Sequence variants of a minibinder against a DUF3489 domain-containing protein

The target is a DUF3489 domain-containing protein from Alphaproteobacteria.

Target sequence: MTNKTTNPPTKLDTLEKLLKRKNGASIAEMMKATGWQQHSVRGAVAGALKKRGYAITSDNTDGVRRYRIEASQ

Starting binder sequence: MSDRERREFLMRILKALVKEFVEMVIAGSKDRRKKRELIEKIEATAKELQGLKLSNDEEEFVLSSLDLVPVFRKGESFSSMFLTYLLDVAN

Modelled complex:
Amino acid sequence: MTNKTTNPPTKLDTLEKLLKRKNGASIAEMMKATGWQQHSVRGAVAGALKKRGYAITSDNTDGVRRYRIEASQ
Amino acid sequence: MSDRERREFLMRILKALVKEFVEMVIAGSKDRRKKRELIEKIEATAKELQGLKLSNDEEEFVLSSLDLVPVFRKGESFSSMFLTYLLDVAN
């Protein structure tokens, strides 16, 4: 008998999902989804997810910076 | 001095300050006065950069550098992912 189920997504997996959306995510949205402080979210997006090989872009529209994972290739 | 030259100069200054601060944190330095002095200079330098046109990568580093300030002032711990990113850029 196996009792192993699909583990819940890690907080990095949660951020990855948000950033793959068409409109991406703001820092505030990512903080809400993870419960992380702002600097932790920045480290994850600019560092850890980038090391996973994602091309992450951002733009500032009306004072809100939104981050997105660009589609691979 | 042109805006480009001033931006490049300030970015070099900010990277050096951030590198020194982060290295002190990683080393477990107990020199709180020196860390506070670095934080004040980081804040001032980053705010000057915010008045200039920056690339996306430059703006991200400036915003990240500014995030050091409230974490230090509240006496909170820094995320290791965050410190690694800062060192990767500042080196």

None of these binders was made or assayed, and all structures and effects on binding are computed predictions.

The first variant, Phe78Tyr, is level with the starting binder by the score and is not kept. Phe78, in a binder loop, only grazes target His39, whereas tyrosine rests against it. Keeping the aromatic ring and adding a hydroxyl appears tolerable, but the closer contact brings no advantage.

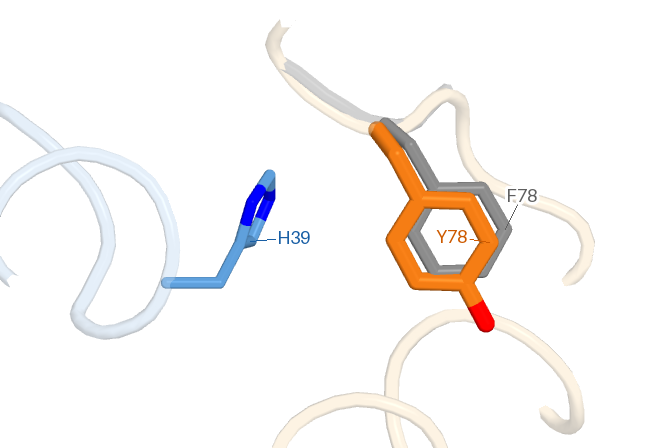
Phe78Tyr beside target His39, with the old side chain in gray, the new one in orange and the target in blue. The close-ups each come from a single predicted structure, whose polar contacts are dashed; a bond that most other predictions lack is treated as absent in the text.

Leu63Met + Tyr85Leu is far inferior by the score to the starting design, which remains the running best. Originally, Leu63 in binder helix 3 lies against target Arg42, and Tyr85 in helix 4 covers target Ala46 and Gly47. The variant cannot be placed reliably on the target, and this comparison does not separate the two changes.

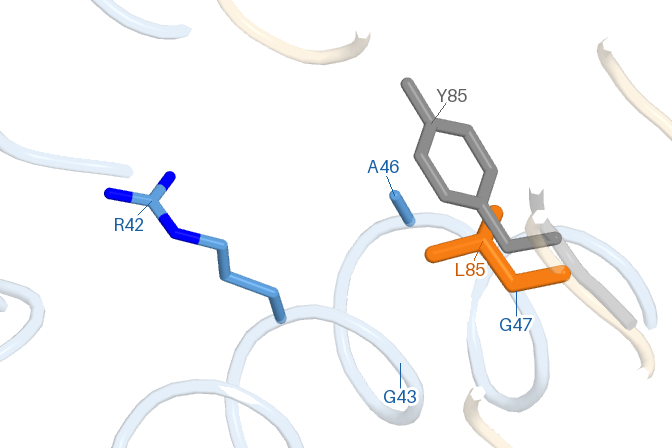
Tyr85Leu with target Arg42, Gly43, Ala46 and Gly47.

Lys35Leu makes essentially no difference by the score and is set aside. Neither the charged lysine nor the hydrophobic leucine holds a contact with the target from this position in binder helix 2.

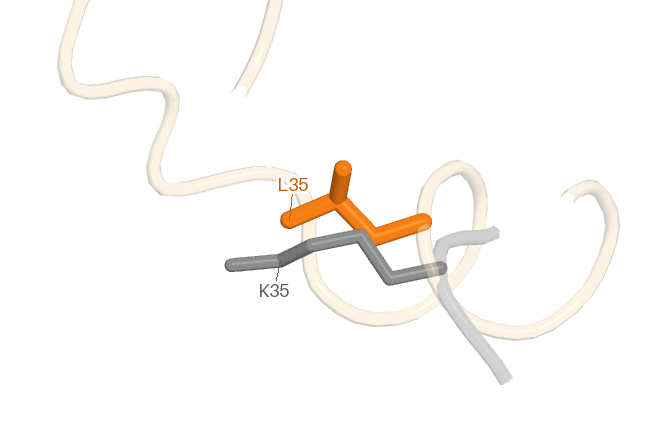
Lys35Leu, with no target residue near enough to be drawn.

Ser64Gly + Pro70Glu is superior by the score and becomes the running best. Both positions lie in binder helix 3, where residue 64 brushes target Arg42 before and after, and residue 70 has no lasting target contact in either form. The contacts do not explain the gain. Replacing proline could regularize the helix by restoring a backbone hydrogen bond donor, but neither change can be credited alone.

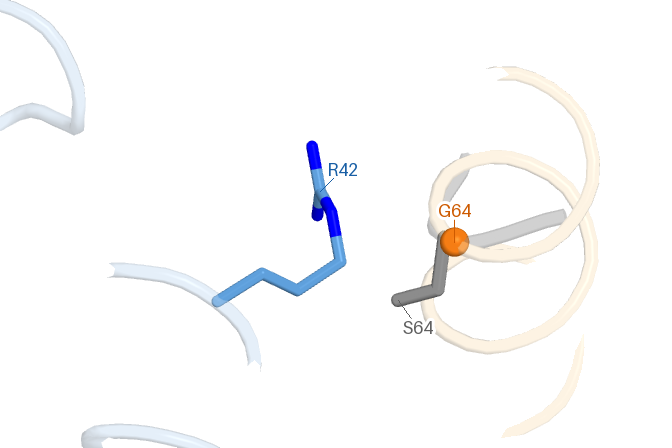
Ser64Gly beside target Arg42.

With Phe78Gln, the design is far inferior to the new running best by the score. The loop residue gives up its slight contact with target His39. Elsewhere, binder Asp57 loses a salt bridge to target Lys50, and binder Tyr85 comes away from target Gly47. These wider losses suggest that the ring helps organize the binding surface in a way a flexible polar side chain cannot.

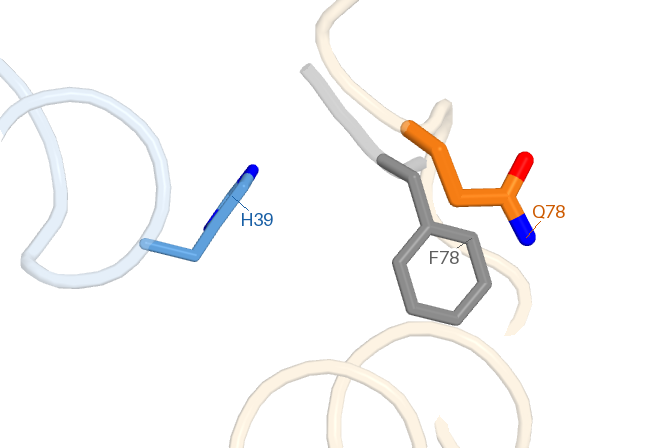
Phe78Gln beside target His39.

Asn56Thr is inferior by the score and is dropped. In binder helix 3, Asn56 hydrogen bonds to target Arg65 and to the backbone of target Ser58, while threonine retains only a marginal contact with Ser58. Its shorter, branched side chain probably cannot match the reach of an amide that both donates and accepts hydrogen bonds.

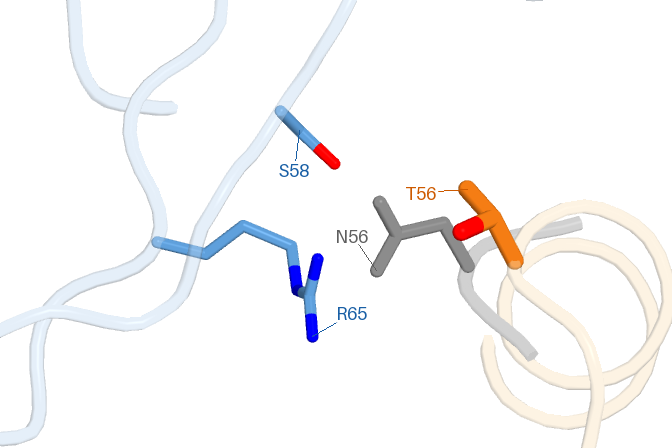
Asn56Thr with target Ser58 and Arg65.

By the score, Asp57Glu + Leu63Met is comparable to the running best, which stays in place. Within binder helix 3, position 57 loses its salt bridge to target Lys50, and methionine skims target Arg42 much as leucine does. Binder Glu60 also loses its salt bridge to Arg42. The contacts do not show why these losses carry no evident cost.

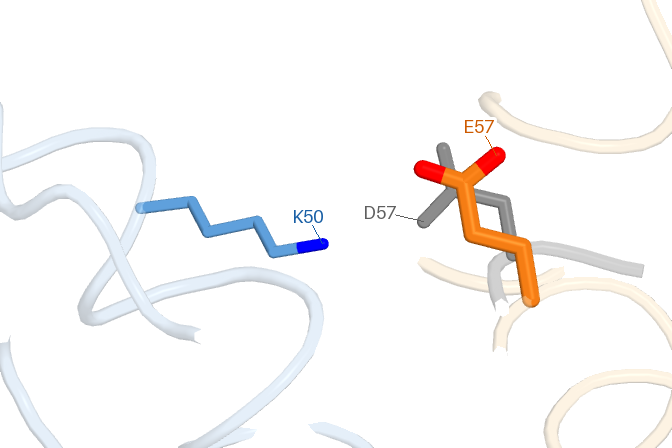
Asp57Glu beside target Lys50.

Tyr85Ala is inferior by the score, and by a wide margin. The binder tyrosine lies across Ala46 and Gly47 of a target helix, and with alanine no dependable binding arrangement emerges. Such small target residues leave the helix surface exposed, so a large side chain is probably needed to reach and cover it.

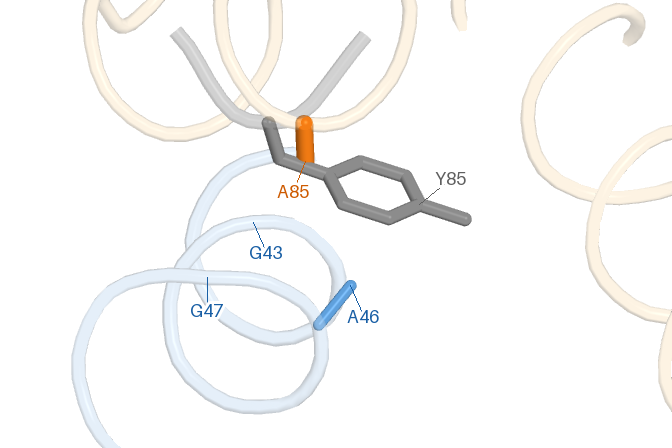
Tyr85Ala with target Gly43, Ala46 and Gly47.

Leu66Phe is superior by the score and joins Ser64Gly + Pro70Glu in the running best. Neither side chain at this helix 3 position engages the target consistently. The larger ring may improve packing within the binder, although the interface contacts offer no explanation.

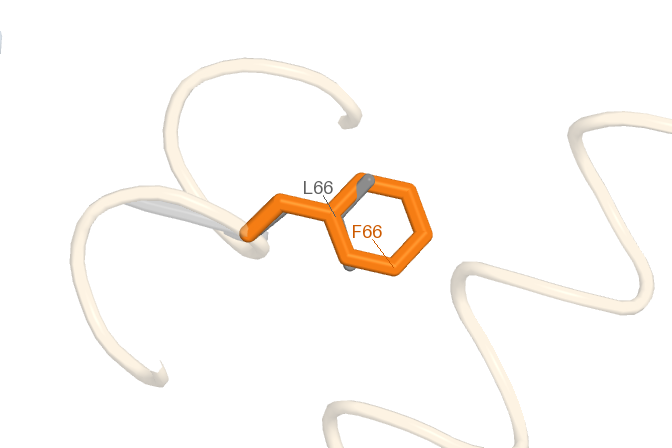
Leu66Phe, with no target residue within drawing range.

The pair Ser79His + Met81Trp is greatly inferior by the score and is discarded. Binder loop residue 79 keeps its backbone hydrogen bond to target His39 and its contact with Ser40. In helix 4, residue 81 still meets target Leu12, Trp36, Gly43, Ala44 and Ala48. However, binder Phe82 and Tyr85 lose contact with target Gly43 and Gly47, respectively. The added bulk may lift these neighbors off the target helix, though the share of each change is unknown.

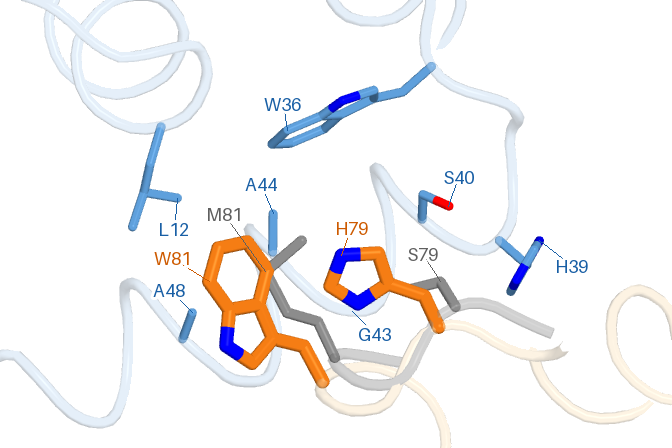
Ser79His + Met81Trp with target Leu12, Trp36, His39, Ser40, Gly43, Ala44 and Ala48.

Gly64Asp gives a variant that is inferior by the score, so glycine stays. Aspartate turns a glancing contact with target Arg42 into close packing and a salt bridge, and binder Asn56 and Glu60 gain contacts too. Meanwhile, binder Asp67 loses its own bridge to Arg42 and its hydrogen bond to target Gln38, and binder Met81 leaves target Leu12. The new carboxylate may compete for an arginine that is already well paired.

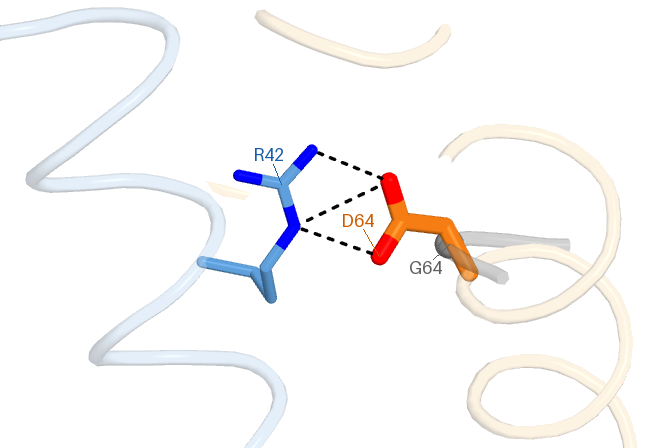
Gly64Asp beside target Arg42.

Phe78Ser is far inferior to the running best by the score. Both side chains make only faint contact with target His39, so the contacts do not account for the drop. Since tyrosine is tolerated here and glutamine and serine are not, an aromatic ring plausibly supports the shape of the binder loop.

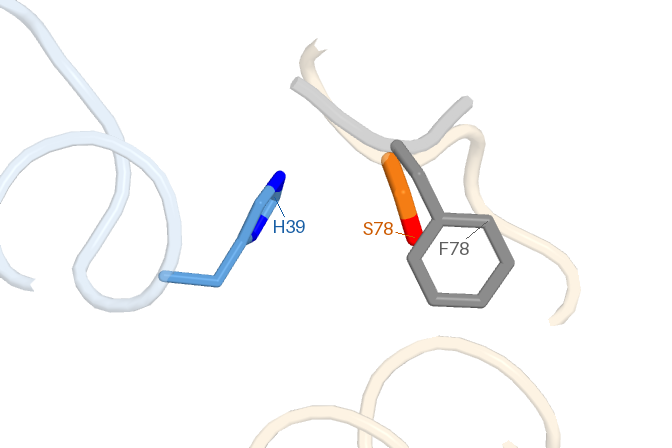
Phe78Ser beside target His39.

By the score, Glu60Arg is markedly inferior and is not kept. From binder helix 3, Glu60 lies against target Arg42 and Tyr67, forming a salt bridge with the former and a hydrogen bond with the latter. The variant has no well-defined placement, consistent with a longer, positive side chain crowding the site and repelling Arg42.

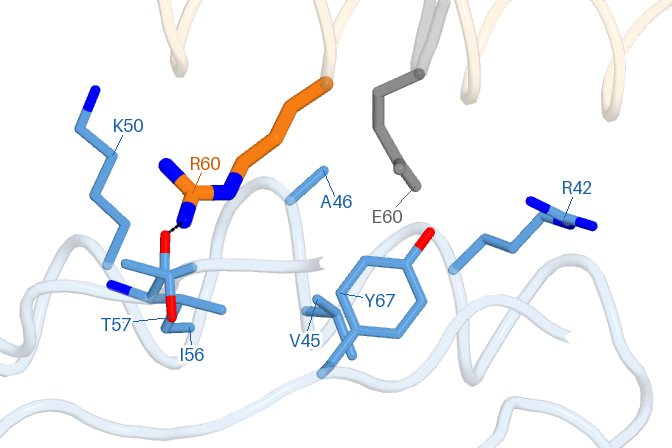
Glu60Arg among target residues including Arg42, Ala46, Lys50 and Tyr67.

Asp67Arg leaves the design far inferior by the score. Asp67, farther along binder helix 3, hydrogen bonds to target Gln38, sits against Gln38 and His39, and pairs with Arg42. With arginine, the modelled complex becomes uncertain. As at binder position 60, a positive charge seems poorly suited to the surroundings of target Arg42.

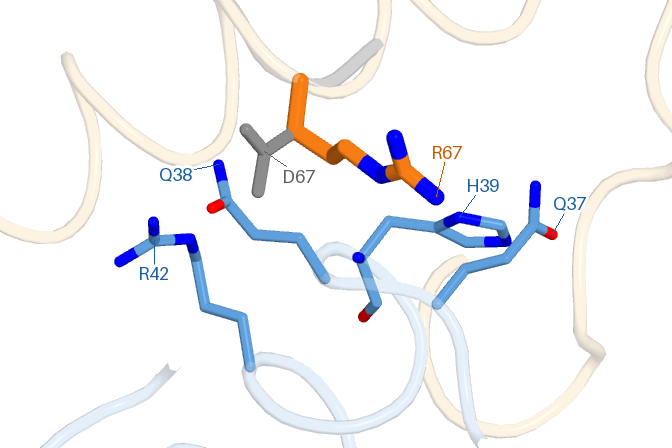
Asp67Arg overlaid on the earlier design's pose, with target Gln37, Gln38, His39 and Arg42.

Tyr85Leu on its own is inferior by the score, and tyrosine is retained. Leucine still covers target Ala46 and Gly47 and also reaches Arg42 and Gly43, while binder Asn56, Glu59 and Glu60 gain hydrogen bonds. Yet binder Glu60 loses its salt bridge to target Arg42 and its hydrogen bond to target Tyr67, and binder Asp67 parts from target His39. Leucine costs less than alanine does, perhaps because it preserves hydrophobic cover, but it appears to shift the polar network.

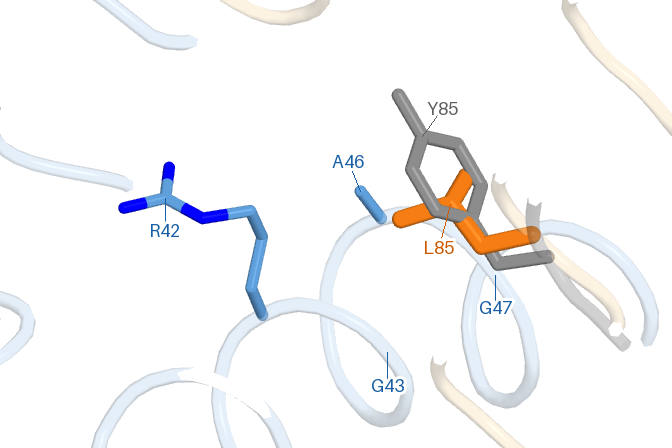
Tyr85Leu with target Arg42, Gly43, Ala46 and Gly47.

Ser65Gly is superior by the score and is carried into the running best. This helix 3 position has no persistent target contact with either residue, and elsewhere binder Phe82 loses its contact with target Gly43. A small adjustment of the helix is possible, but the contacts leave the gain unexplained.

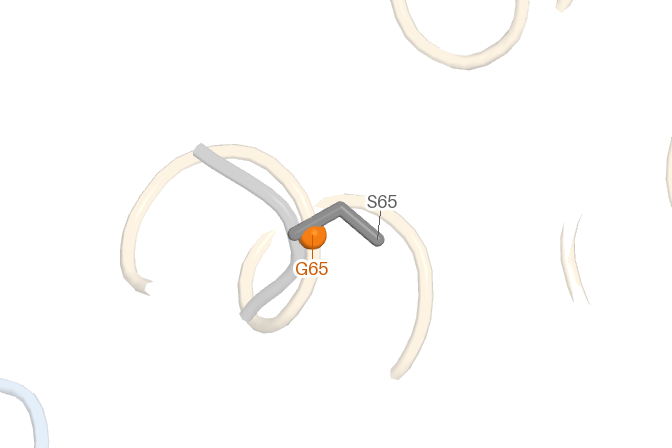
Ser65Gly, with no target residue close enough to appear.

Against this running best, Asp67Tyr + Tyr85Asn is far inferior by the score. One change removes the binder carboxylate that bonds to target Gln38 and Arg42, and the other swaps the ring over target Ala46 and Gly47 for a small polar amide. No reliable complex is predicted. Both positions are sensitive to other single changes, so either or both could be responsible.

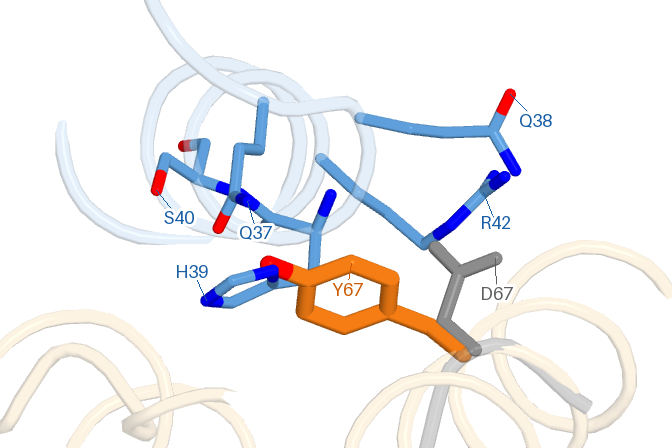
Asp67Tyr overlaid on the earlier design's pose, with target Gln37, Gln38, His39, Ser40 and Arg42.

Phe82Asn is greatly inferior by the score and is not adopted. Phe82 in binder helix 4 leans on target His39, and the asparagine variant finds no convincing position on the target. A small amide probably cannot replace the broad nonpolar surface of the ring, which may also support the binder's fold.

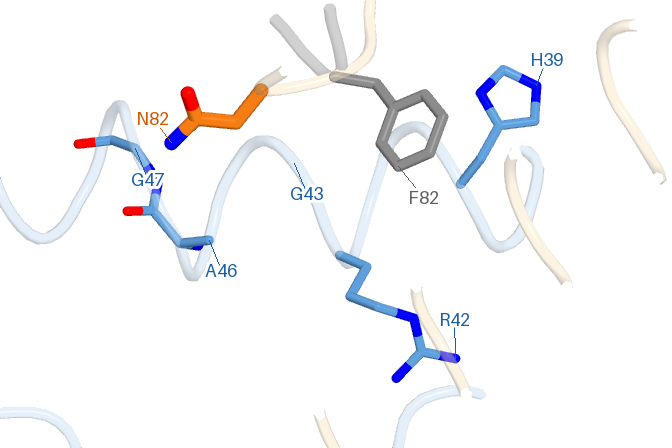
Phe82Asn with target His39, Arg42, Gly43, Ala46 and Gly47.

The best design overall carries Ser64Gly + Ser65Gly + Leu66Phe + Pro70Glu. It is far superior to the starting design by the score, and its interface is predicted with confidence.

Final binder sequence: MSDRERREFLMRILKALVKEFVEMVIAGSKDRRKKRELIEKIEATAKELQGLKLSNDEEEFVLGGFDLVEVFRKGESFSSMFLTYLLDVAN

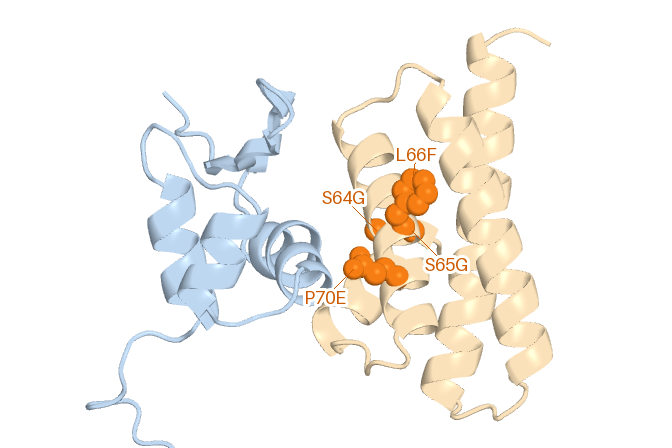
The final complex, with the target in pale blue, the binder in pale orange and the side chains that differ from the start as orange spheres.

The predictions favor a binder that meets this target's basic residues with acids and covers its small helical residues with larger nonpolar groups. On helix 3, binder Glu60 and Asp67 share target Arg42, and Asn56 offers an amide to the backbone of target Ser58. Binder Asp57, Glu59 and Asp88 pair with target Lys50, Arg65 and Lys51, respectively, though none is changed in isolation. On helix 4, the favored residues are a flexible Met81 near target Trp36, an aromatic Phe82 against target His39, and Tyr85 over target Ala46 and Gly47, with an aromatic residue at loop position 78 in support.

For predicted binding, the changes to avoid in the binder are positive charge at 60 or 67, an extra acid at 64, threonine at 56, small or nonaromatic polar residues at 78, 82 or 85, and added bulk at 79 and 81 together. The predictions instead favor keeping the main contact residues and adjusting nearby helix 3 positions that touch the target little or not at all.